# Design review: a minibinder against bacterial nitrate reductase

The surface of bacterial nitrate reductase covered by this binder was made of short helices and the loops between them. Tyrosine, valine and proline formed a largely nonpolar patch, bordered by asparagines and a lysine, with another cluster of mostly nonpolar side chains further along.

Target sequence: MSNKHGRRGFFKEALSQILQPVAEILEKPDPAIVEMPAAMLLRPPGALPEEEFLEKCLRCGNCVKNCPAEAILPLESDDPGLMQTPYINPTLQPCVICDSLACMYVCPSGALQSVFAEDIAMGIAVFTADTCLRSKEITCTYCVDSCPIGEDAITFSPTGLVEVLTPGCTGCGVCQHVCPTSPKSIVIEPLR

Starting binder, 86 residues: QKKVYIKITPDSIYISEDEEEGREVSLEELLEYAKKNPDALYIVVFEEYGPSKEVVGLSKEVMLLLKKNGFEVEAEFKNKGKRRLQ

In silico complex, binder last:
């Protein structure tokens, strides 16, 4: 049976209405779209600081078109300064620290700077123990097992809880994506 | 829409209308070509992982030049790698 209309319609509407990672916050207190400040948006790898990024970004969509994970989305916003700027919603599809890092190379203005994968600093993963399955004595290793960086970015502490290691974390959002809890027990806080 | 493919080496720019090797042009010759073909879509093509600093720099210079002069330009990375997470 085809439910293409219903599922595709909901997915498309959700993507156009979701501000990352604000979509999780929006779902809890109010399902309506909330205008997010620029500082709350997760930018693609290599992004300049937000003010400079907004000045240099041409809104050309090259990074969106060339992301192999289809992680980068053009922002729909009532703010003309933010409209069509690229962002990532890790809950839907995170940056995967892909082999090509094409987004950096196809950016004509340098709003996305070419950096090595280990120097990517999109944000920092923030762990919330209270909601994590491990705090409820349920074995879960998804975030630690899935991290593209590995032990240098995320590991288990001596007490068995998830521990994010700030120097190694790229802020890509894979851990947020794979987290099975709702709300997510690990979310990316974008760098300011 | 007519597509014009632009391939960049560390020291040269090549244009082609059919994705073949094309012909070498200077930046000035590229701009003159674009003025004669203003309705074309210009596509800067990246074919390999980790392009050199020279290729990246010249590619961005070409994209900015065309965009500043009002031409439609995009970039295409051909070998993006496989998606790692679904």
């Amino acid at each position: 049976m085809s439910n293409k209309h219903g599922r595709r319609g909901f997915f498309k509407e959700a993507l156009s209405q979701i501000l990352q990672p604000v979509a999780e916050i929006l779902e809890k207190p109010d399902p309506a779209i909330v205008e997010m400040p620029a500082a709350m948006l997760l930018r693609p790898p290599g992004a300049l600081p937000e003010e400079e990024f907004l000045e240099k970004c041409l809104r050309c969509g090259n990074c969106v078109k060339n992301c192999p994970a289809e992680a980068i989305l053009p922002l729909e916003s009532d703010d003309p300064g933010l409209m069509q700027t690229p962002y990532i919603n890790p809950t839907l599809q995170p940056c995967v620290i892909c082999d090509s890092l094409a987004c950096m190379y196809v950016c004509p203005s340098g709003a996305l700077q070419s950096v090595f994968a280990e120097d990517i600093a999109m944000g920092i993963a923030v762990f919330t123990a209270d909601t994590c399955l491990r705090s409820k004595e349920i074995t879960c290793t998804y975030c630690v097992d899935s991290c593209p960086i590995g032990e240098d970015a995320i590991t288990f502490s001596p007490t068995g809880l998830v521990e994010v290691l700030t120097p190694g974390c790229t802020g890509c959002g894979v851990c947020q994506h794979v987290c099975p809890t709702s709300p997510k027990s690990i979310v990316i806080e974008p760098l300011r | 829409q007519k597509k014009v493919y632009i391939k960049i080496t560390p020291d040269s720019i090549y244009i082609s209308e059919d994705e073949e090797e094309g012909r070498e042009v200077s930046l000035e010759e590229l701009l003159e070509y674009a003025k004669k073909n203003p309705d074309a879509l210009y596509i800067v093509v990246f074919e390999e992982y980790g392009p050199s600093k020279e290729v990246v720099g010249l590619s961005k210079e070409v994209m900015l030049l065309l965009k500043k002069n009002g031409f439609e330009v995009e970039a295409e990375f051909k070998n993006k790698g496989k998606r790692r997470l679904q």

All structures and binding outcomes here were computed predictions, and none was measured in an experiment.

The binder's second helix and its third and fourth strands met the patch at target Tyr105, Val106 and Pro108. The backbone of the fourth strand hydrogen-bonded to target Asn62 and Asn66, and the binder's tail reached target Pro94, Val96, Val174 and His177. Each variant was made from and compared with the baseline, meaning the best design up to that point.

## 1. L64V

Binder Leu64, in the second helix, rested against target Pro108. Shortening it to valine was predicted to be harmful, and the starting design remained the baseline. Val64 still touched Pro108, so the contacts did not explain the loss. Valine's lower preference for helices may have contributed.

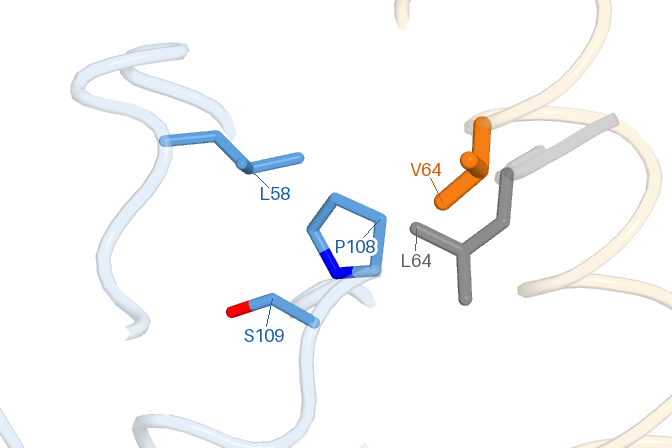
L64V, with the old side chain in gray, the new one in orange, and target Leu58, Pro108 and Ser109 in blue. These views use one predicted model apiece and draw its polar contacts as dashes; some don't hold up in repeat predictions, and the text doesn't count them.

## 2. L64K

The same leucine beside target Pro108 became a lysine. The predicted effect was strongly negative. The binder could no longer be placed on the target with confidence, leaving no reliable contacts to inspect. One possible reason was the cost of bringing a charge next to a nonpolar surface.

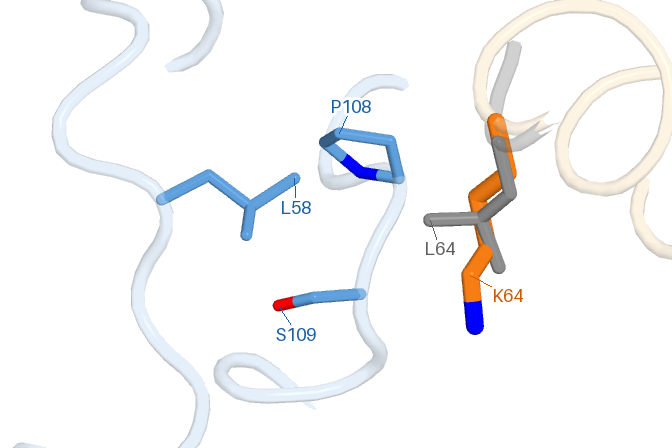
L64K beside target Leu58, Pro108 and Ser109.

## 3. F46I/A75Y

Binder Phe46, on the third strand, lay against target Tyr105 and Val106. Binder Ala75, on the fourth, touched Val106 while its backbone hydrogen-bonded to target Asn62 and Asn66. Replacing both was predicted to be very harmful, and no dependable binding arrangement emerged. Tyrosine may have crowded the strand away from the target, although removal of the phenylalanine ring could also have mattered.

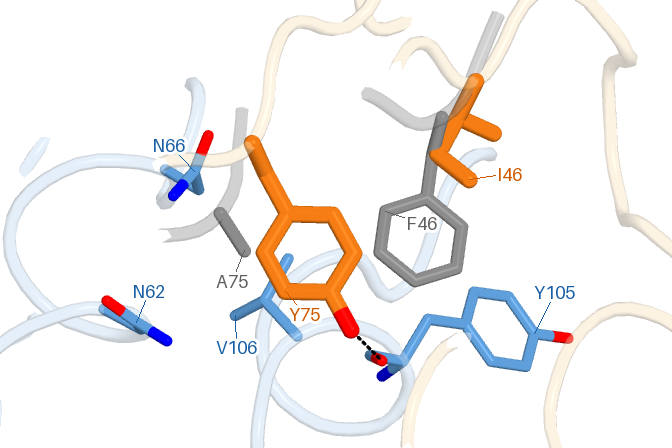
F46I/A75Y with target Asn62, Asn66, Tyr105 and Val106.

## 4. K67Q/A75L

Glutamine replaced binder Lys67, which reached from the second helix to target Leu58, and leucine replaced Ala75 beside target Asn62, Asn66 and Val106. The pair had a large negative predicted effect and left the binder's position uncertain. Leucine would ordinarily suit a neighboring valine, so its bulk was a plausible problem, but the glutamine's share was unknown.

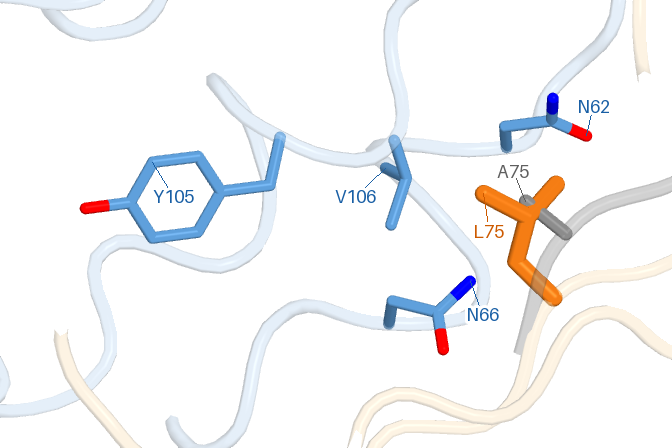
A75L near target Asn62, Asn66, Tyr105 and Val106.

## 5. I15V/F77P

Binder Ile15, on the second strand, had no consistent contact with the target. Binder Phe77, on the fourth, touched target Asn66, Ser100, Ala102, Tyr105 and Val106, and its backbone hydrogen-bonded to Asn66. The variant was predicted to be harmless, but offered no gain and was not kept.

The binder sat differently, with Pro77 touching only Val106 and Val15 still making no lasting contact. Proline lacks both an aromatic ring and a backbone amide hydrogen. The new placement may have compensated, so this did not show that Phe77 was dispensable in the original arrangement.

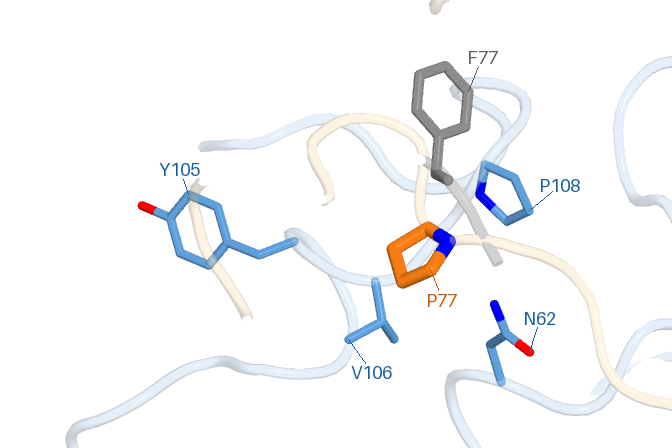
F77P on superimposed binders, with target Asn62, Tyr105, Val106 and Pro108.

## 6. K60W/E76N

Binder Lys60, in the second helix, hydrogen-bonded to the backbone of target Cys107 and leaned on Pro108. Binder Glu76, on the fourth strand, only grazed target Asn66. Together these mutations were predicted to be severely harmful, and the modelled complex was unreliable. Tryptophan probably could not reproduce the way a flexible lysine reaches a backbone carbonyl, though neither mutation was tested alone.

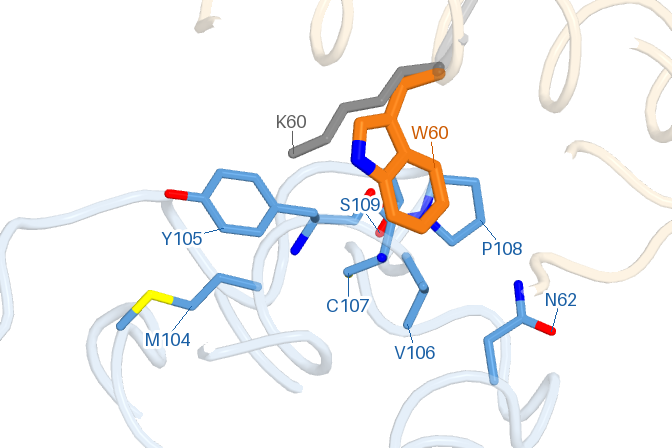
K60W overlaid on the baseline complex, near target Asn62 and the stretch from Met104 to Ser109.

## 7. L64F/R84E

This variant enlarged binder Leu64, next to target Pro108, and reversed the charge of Arg84, a tail residue without a stable target partner. Its predicted effect was negative. The binder adopted another orientation, in which Phe64 brushed target Met83 and Glu84 remained unengaged. The ring may have fitted poorly where leucine had been, but an effect of the charge reversal could not be excluded.

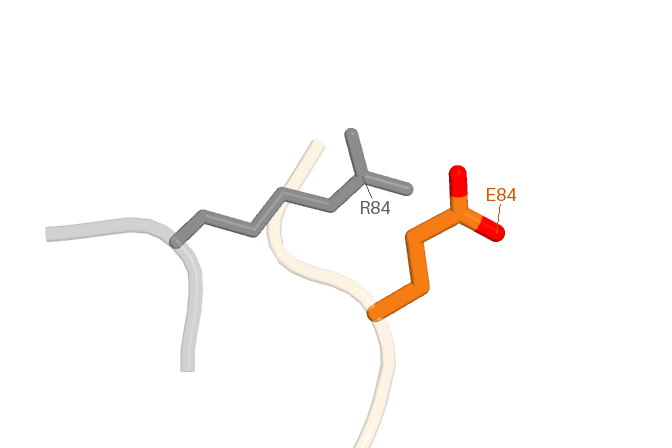
R84E on superimposed binders, with no target residue near enough to be drawn.

## 8. L85F

In the binder's tail, Leu85 nestled against target Pro94, Val96, Val174 and His177, with a backbone hydrogen bond to Gln93. Phenylalanine was predicted to be neutral, so the baseline kept leucine. Phe85 touched the same cluster without the hydrogen bond, suggesting that this site had room for a larger nonpolar group but gained little from it.

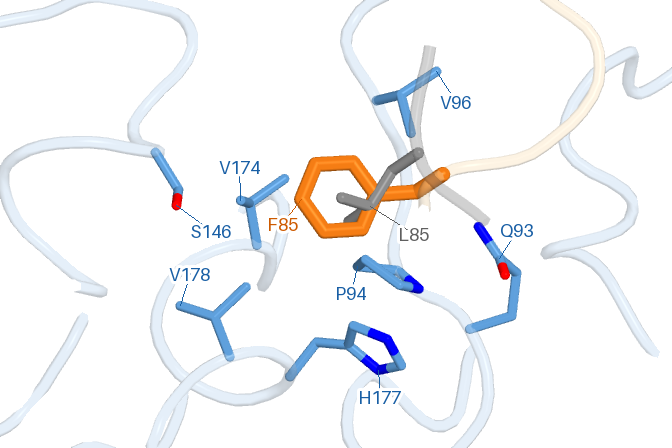
L85F among target Gln93, Pro94, Val96, Val174 and His177.

## 9. A75V/L85V

Valine went into two binder positions: Ala75, beside target Val106 and the asparagines, and Leu85, against the cluster around target Val174. The predicted effect was strongly negative, with no trustworthy placement of the binder. Even valine may have been too bulky at position 75, while at position 85 it may have been too short.

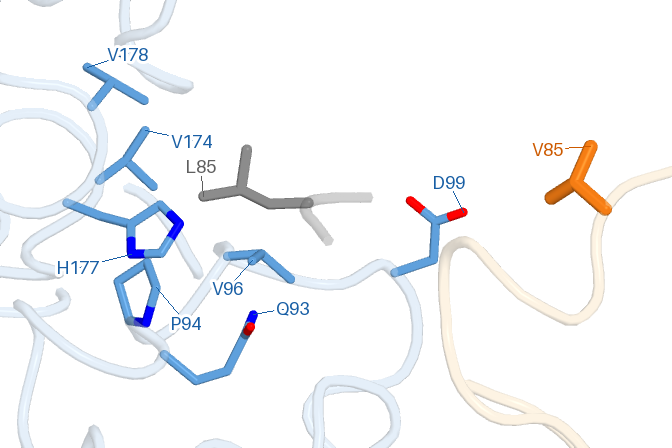
L85V overlaid on the baseline complex, near target Pro94, Val96, Val174 and His177.

## 10. A40N/E76D

Binder Ala40 lay in a loop without lasting target contact, and Glu76 lightly touched target Asn66. The combination was predicted to be helpful and became the baseline.

Asn40 remained unengaged and Asp76 still only grazed Asn66, but binder Lys60 gained a hydrogen bond to the backbone of target Met104. The mutated residues' own contacts did not explain the improvement. A small adjustment in how the binder sat was possible, and neither mutation could be credited separately.

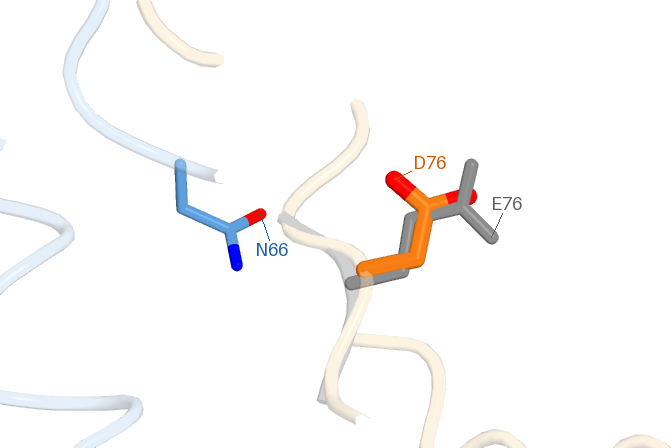
E76D beside target Asn66.

## 11. K67M

Binder Lys67, which lay against target Leu58, became methionine. The predicted effect was positive, and the mutation joined A40N/E76D in the baseline. Met67 touched target Cys60 and Pro108 instead. Methionine is long and flexible like lysine but uncharged, which probably let it settle against these nonpolar groups without the cost of stripping water from a charge.

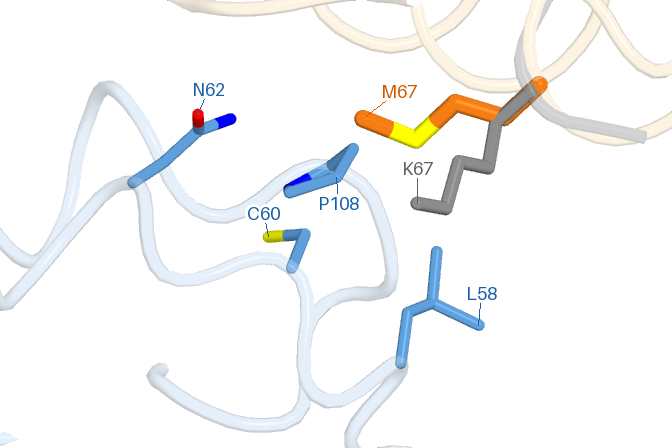
K67M with target Leu58, Cys60, Asn62 and Pro108.

## 12. V56L

Binder Val56, in the second helix, contacted target Tyr105. Lengthening it to leucine was predicted to make little difference, and it was not carried forward. Leu56 kept the tyrosine contact. Binder Arg83 gained a backbone-to-backbone hydrogen bond with target Pro68 and a contact with Val96, while binder Lys80 lost its backbone hydrogen bond to target Ser100. These changes may have offset each other.

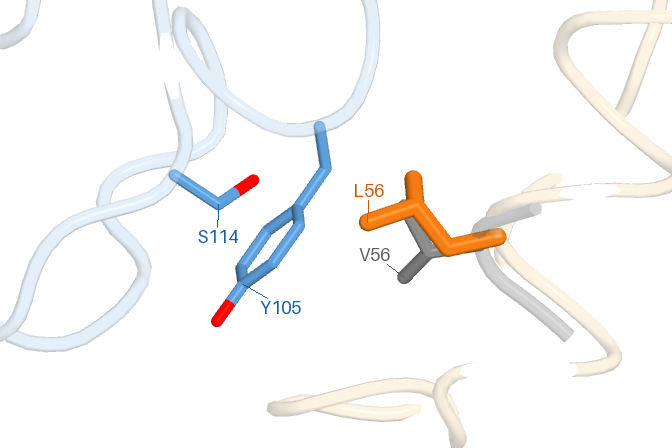
V56L near target Tyr105 and Ser114.

## 13. L64P/E74S

In this baseline, binder Leu64 only skimmed target Leu58 and Pro108, while Glu74, on the binder's fourth strand, formed a salt bridge with target Lys65. Mutating both was predicted to be highly harmful.

Pro64 touched Pro108, and Ser74 made a hydrogen bond to Lys65 in place of the salt bridge. Binder Lys60 no longer lay against target Tyr105 and Cys107, and binder Met63 lost target Val106. Those losses along the helix were consistent with distortion by proline, although the missing charge pair could have added to the damage.

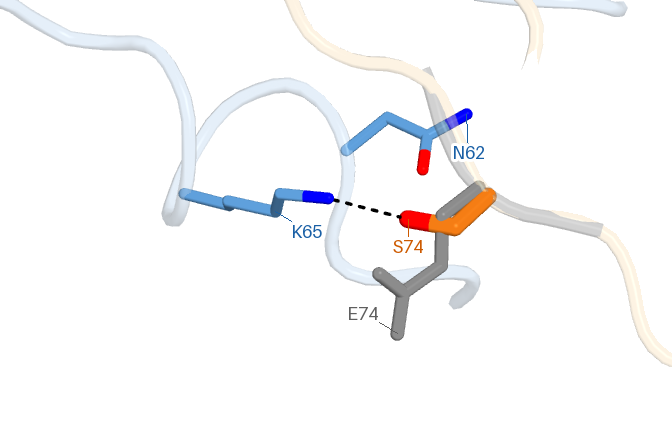
E74S beside target Asn62 and Lys65.

## 14. F46H/K82R

Histidine replaced binder Phe46, against target Tyr105 and Val106, and arginine replaced Lys82, a tail residue that brushed target Cys98. A large negative effect was predicted. His46 kept only faint contact with Tyr105 and Val106, and binder Lys60 lost its packing against target Cys107. Arg82 formed a salt bridge with target Glu70. The smaller, more polar ring probably covered the patch poorly, and any benefit from the new salt bridge was insufficient.

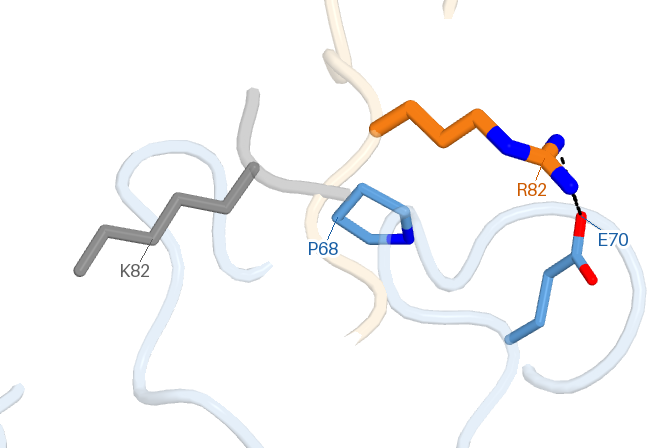
K82R on superimposed binders, with target Pro68 and Glu70.

## 15. K80M/L85Y

In the binder's tail, Lys80 touched target Asn66 and Pro68 and made a backbone hydrogen bond to Ser100. Binder Leu85 rested on target Pro94, Val174 and His177. This variant was predicted to be harmful.

Met80 contacted Pro68 and Ser100 without the hydrogen bond, and Tyr85 touched only target Val96. Since phenylalanine had been tolerated on an earlier baseline, tyrosine's hydroxyl was a likelier difficulty than its ring, but K80M could equally have contributed.

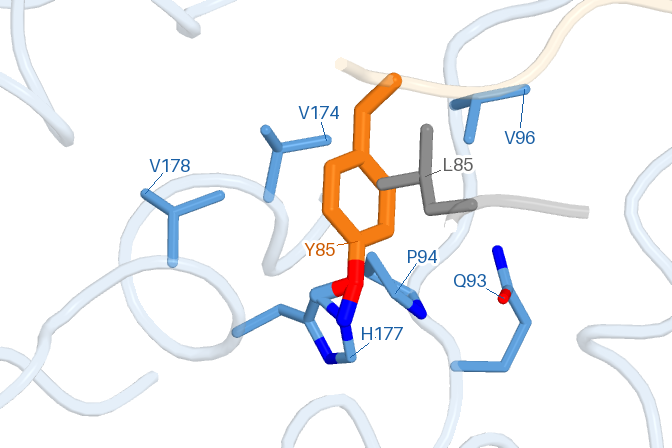
L85Y on superimposed binders, near target Pro94, Val96, Val174 and His177.

## 16. A75N

Binder Ala75 sat against target Asn62 and Val106, with its backbone hydrogen-bonded to Asn62 and Asn66. Asparagine alone at this position was predicted to be very harmful, and the binder had no well-defined position on the target. Together with the variants containing tyrosine, leucine and valine here, this suggested a size limit: larger side chains, polar or not, probably kept the strand from its hydrogen-bond partners.

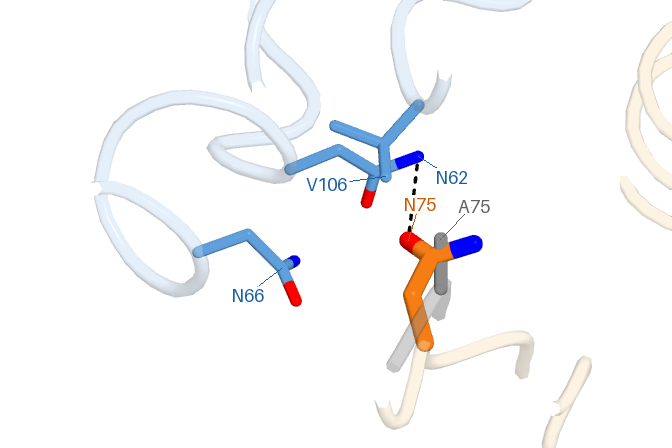
A75N with target Asn62, Asn66 and Val106.

## 17. M63I

Binder Met63, in the second helix, spanned target Val106 and Pro108. The predicted effect of isoleucine was strongly negative. Ile63 reached only Pro108, binder Lys60 lost target Tyr105, and binder Met67 exchanged Pro108 for target Leu58. Binder Arg83 gained a backbone hydrogen bond with target Pro68. Isoleucine branches close to the backbone and probably lacked the reach and flexibility to fill methionine's space, disturbing its neighbors as well.

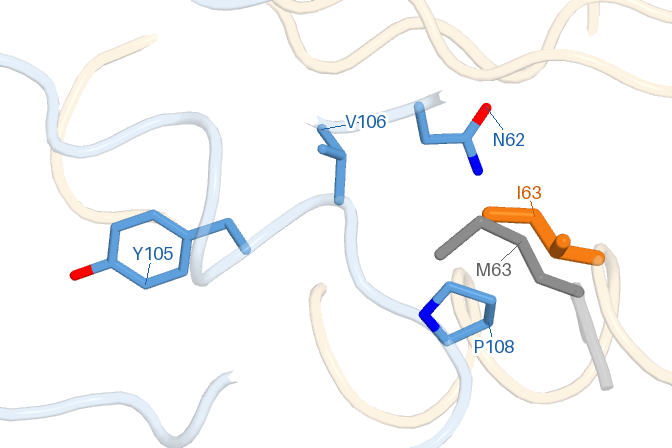
M63I near target Asn62, Tyr105, Val106 and Pro108.

## 18. L58R/D76E

The binder's own Leu58, in the second helix, had no regular target contact and became arginine. Binder Asp76, which grazed target Asn66, reverted to glutamate. The pair was predicted to be harmful and was not kept.

Arg58 found no partner and Glu76 still grazed Asn66, but binder Met63 lost target Val106. The result fitted a preference for aspartate at position 76, as did variant 10, without isolating it. Arginine might instead have unsettled the helix.

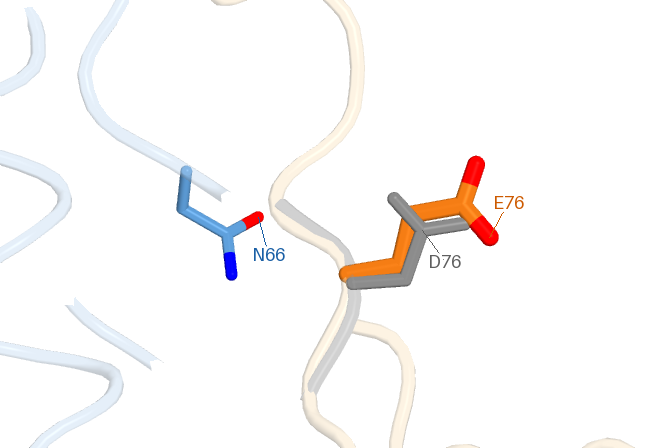
D76E beside target Asn66.

## The resulting design

The best design was variant 11, carrying A40N/K67M/E76D. It was predicted to be far better than the starting binder, and its interface was modelled with confidence.

Final sequence: QKKVYIKITPDSIYISEDEEEGREVSLEELLEYAKKNPDNLYIVVFEEYGPSKEVVGLSKEVMLLLMKNGFEVEADFKNKGKRRLQ

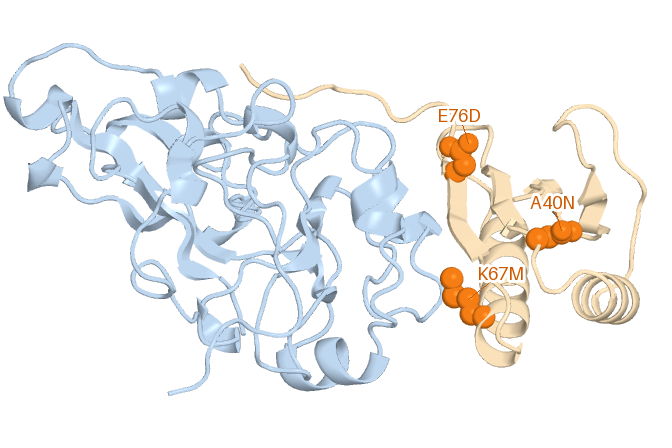
The whole final complex, with the target in pale blue, the binder in pale orange and the A40N/K67M/E76D side chains as orange spheres.

## What this target wanted from a binder

The predictions favored close, largely nonpolar coverage of target Tyr105, Val106 and Pro108. Single mutations supported flexible methionines at binder positions 63 and 67, and leucine over valine or lysine at 64. Position 56 accepted valine or leucine. Paired mutations gave less direct support for aromatic Phe46, for Lys60 bonding to the target backbone, and for acidic Glu74 opposite target Lys65.

Along the binder's fourth strand, the predictions favored a small alanine at 75, where the backbone met target Asn62 and Asn66. Asp76 was favored in combination with Asn40. Phe77 made broad contacts, although a differently seated variant did about as well without it. In the tail, nonpolar leucine or phenylalanine suited position 85, with tentative support for keeping Lys80.

The changes to avoid, on these predictions, were larger side chains at binder position 75 and branching near the backbone at 63 or 64, along with lysine at 64. Proline in the contacting helix and replacements for Phe46 or Lys60 also looked unfavorable, though they were tested only alongside other mutations.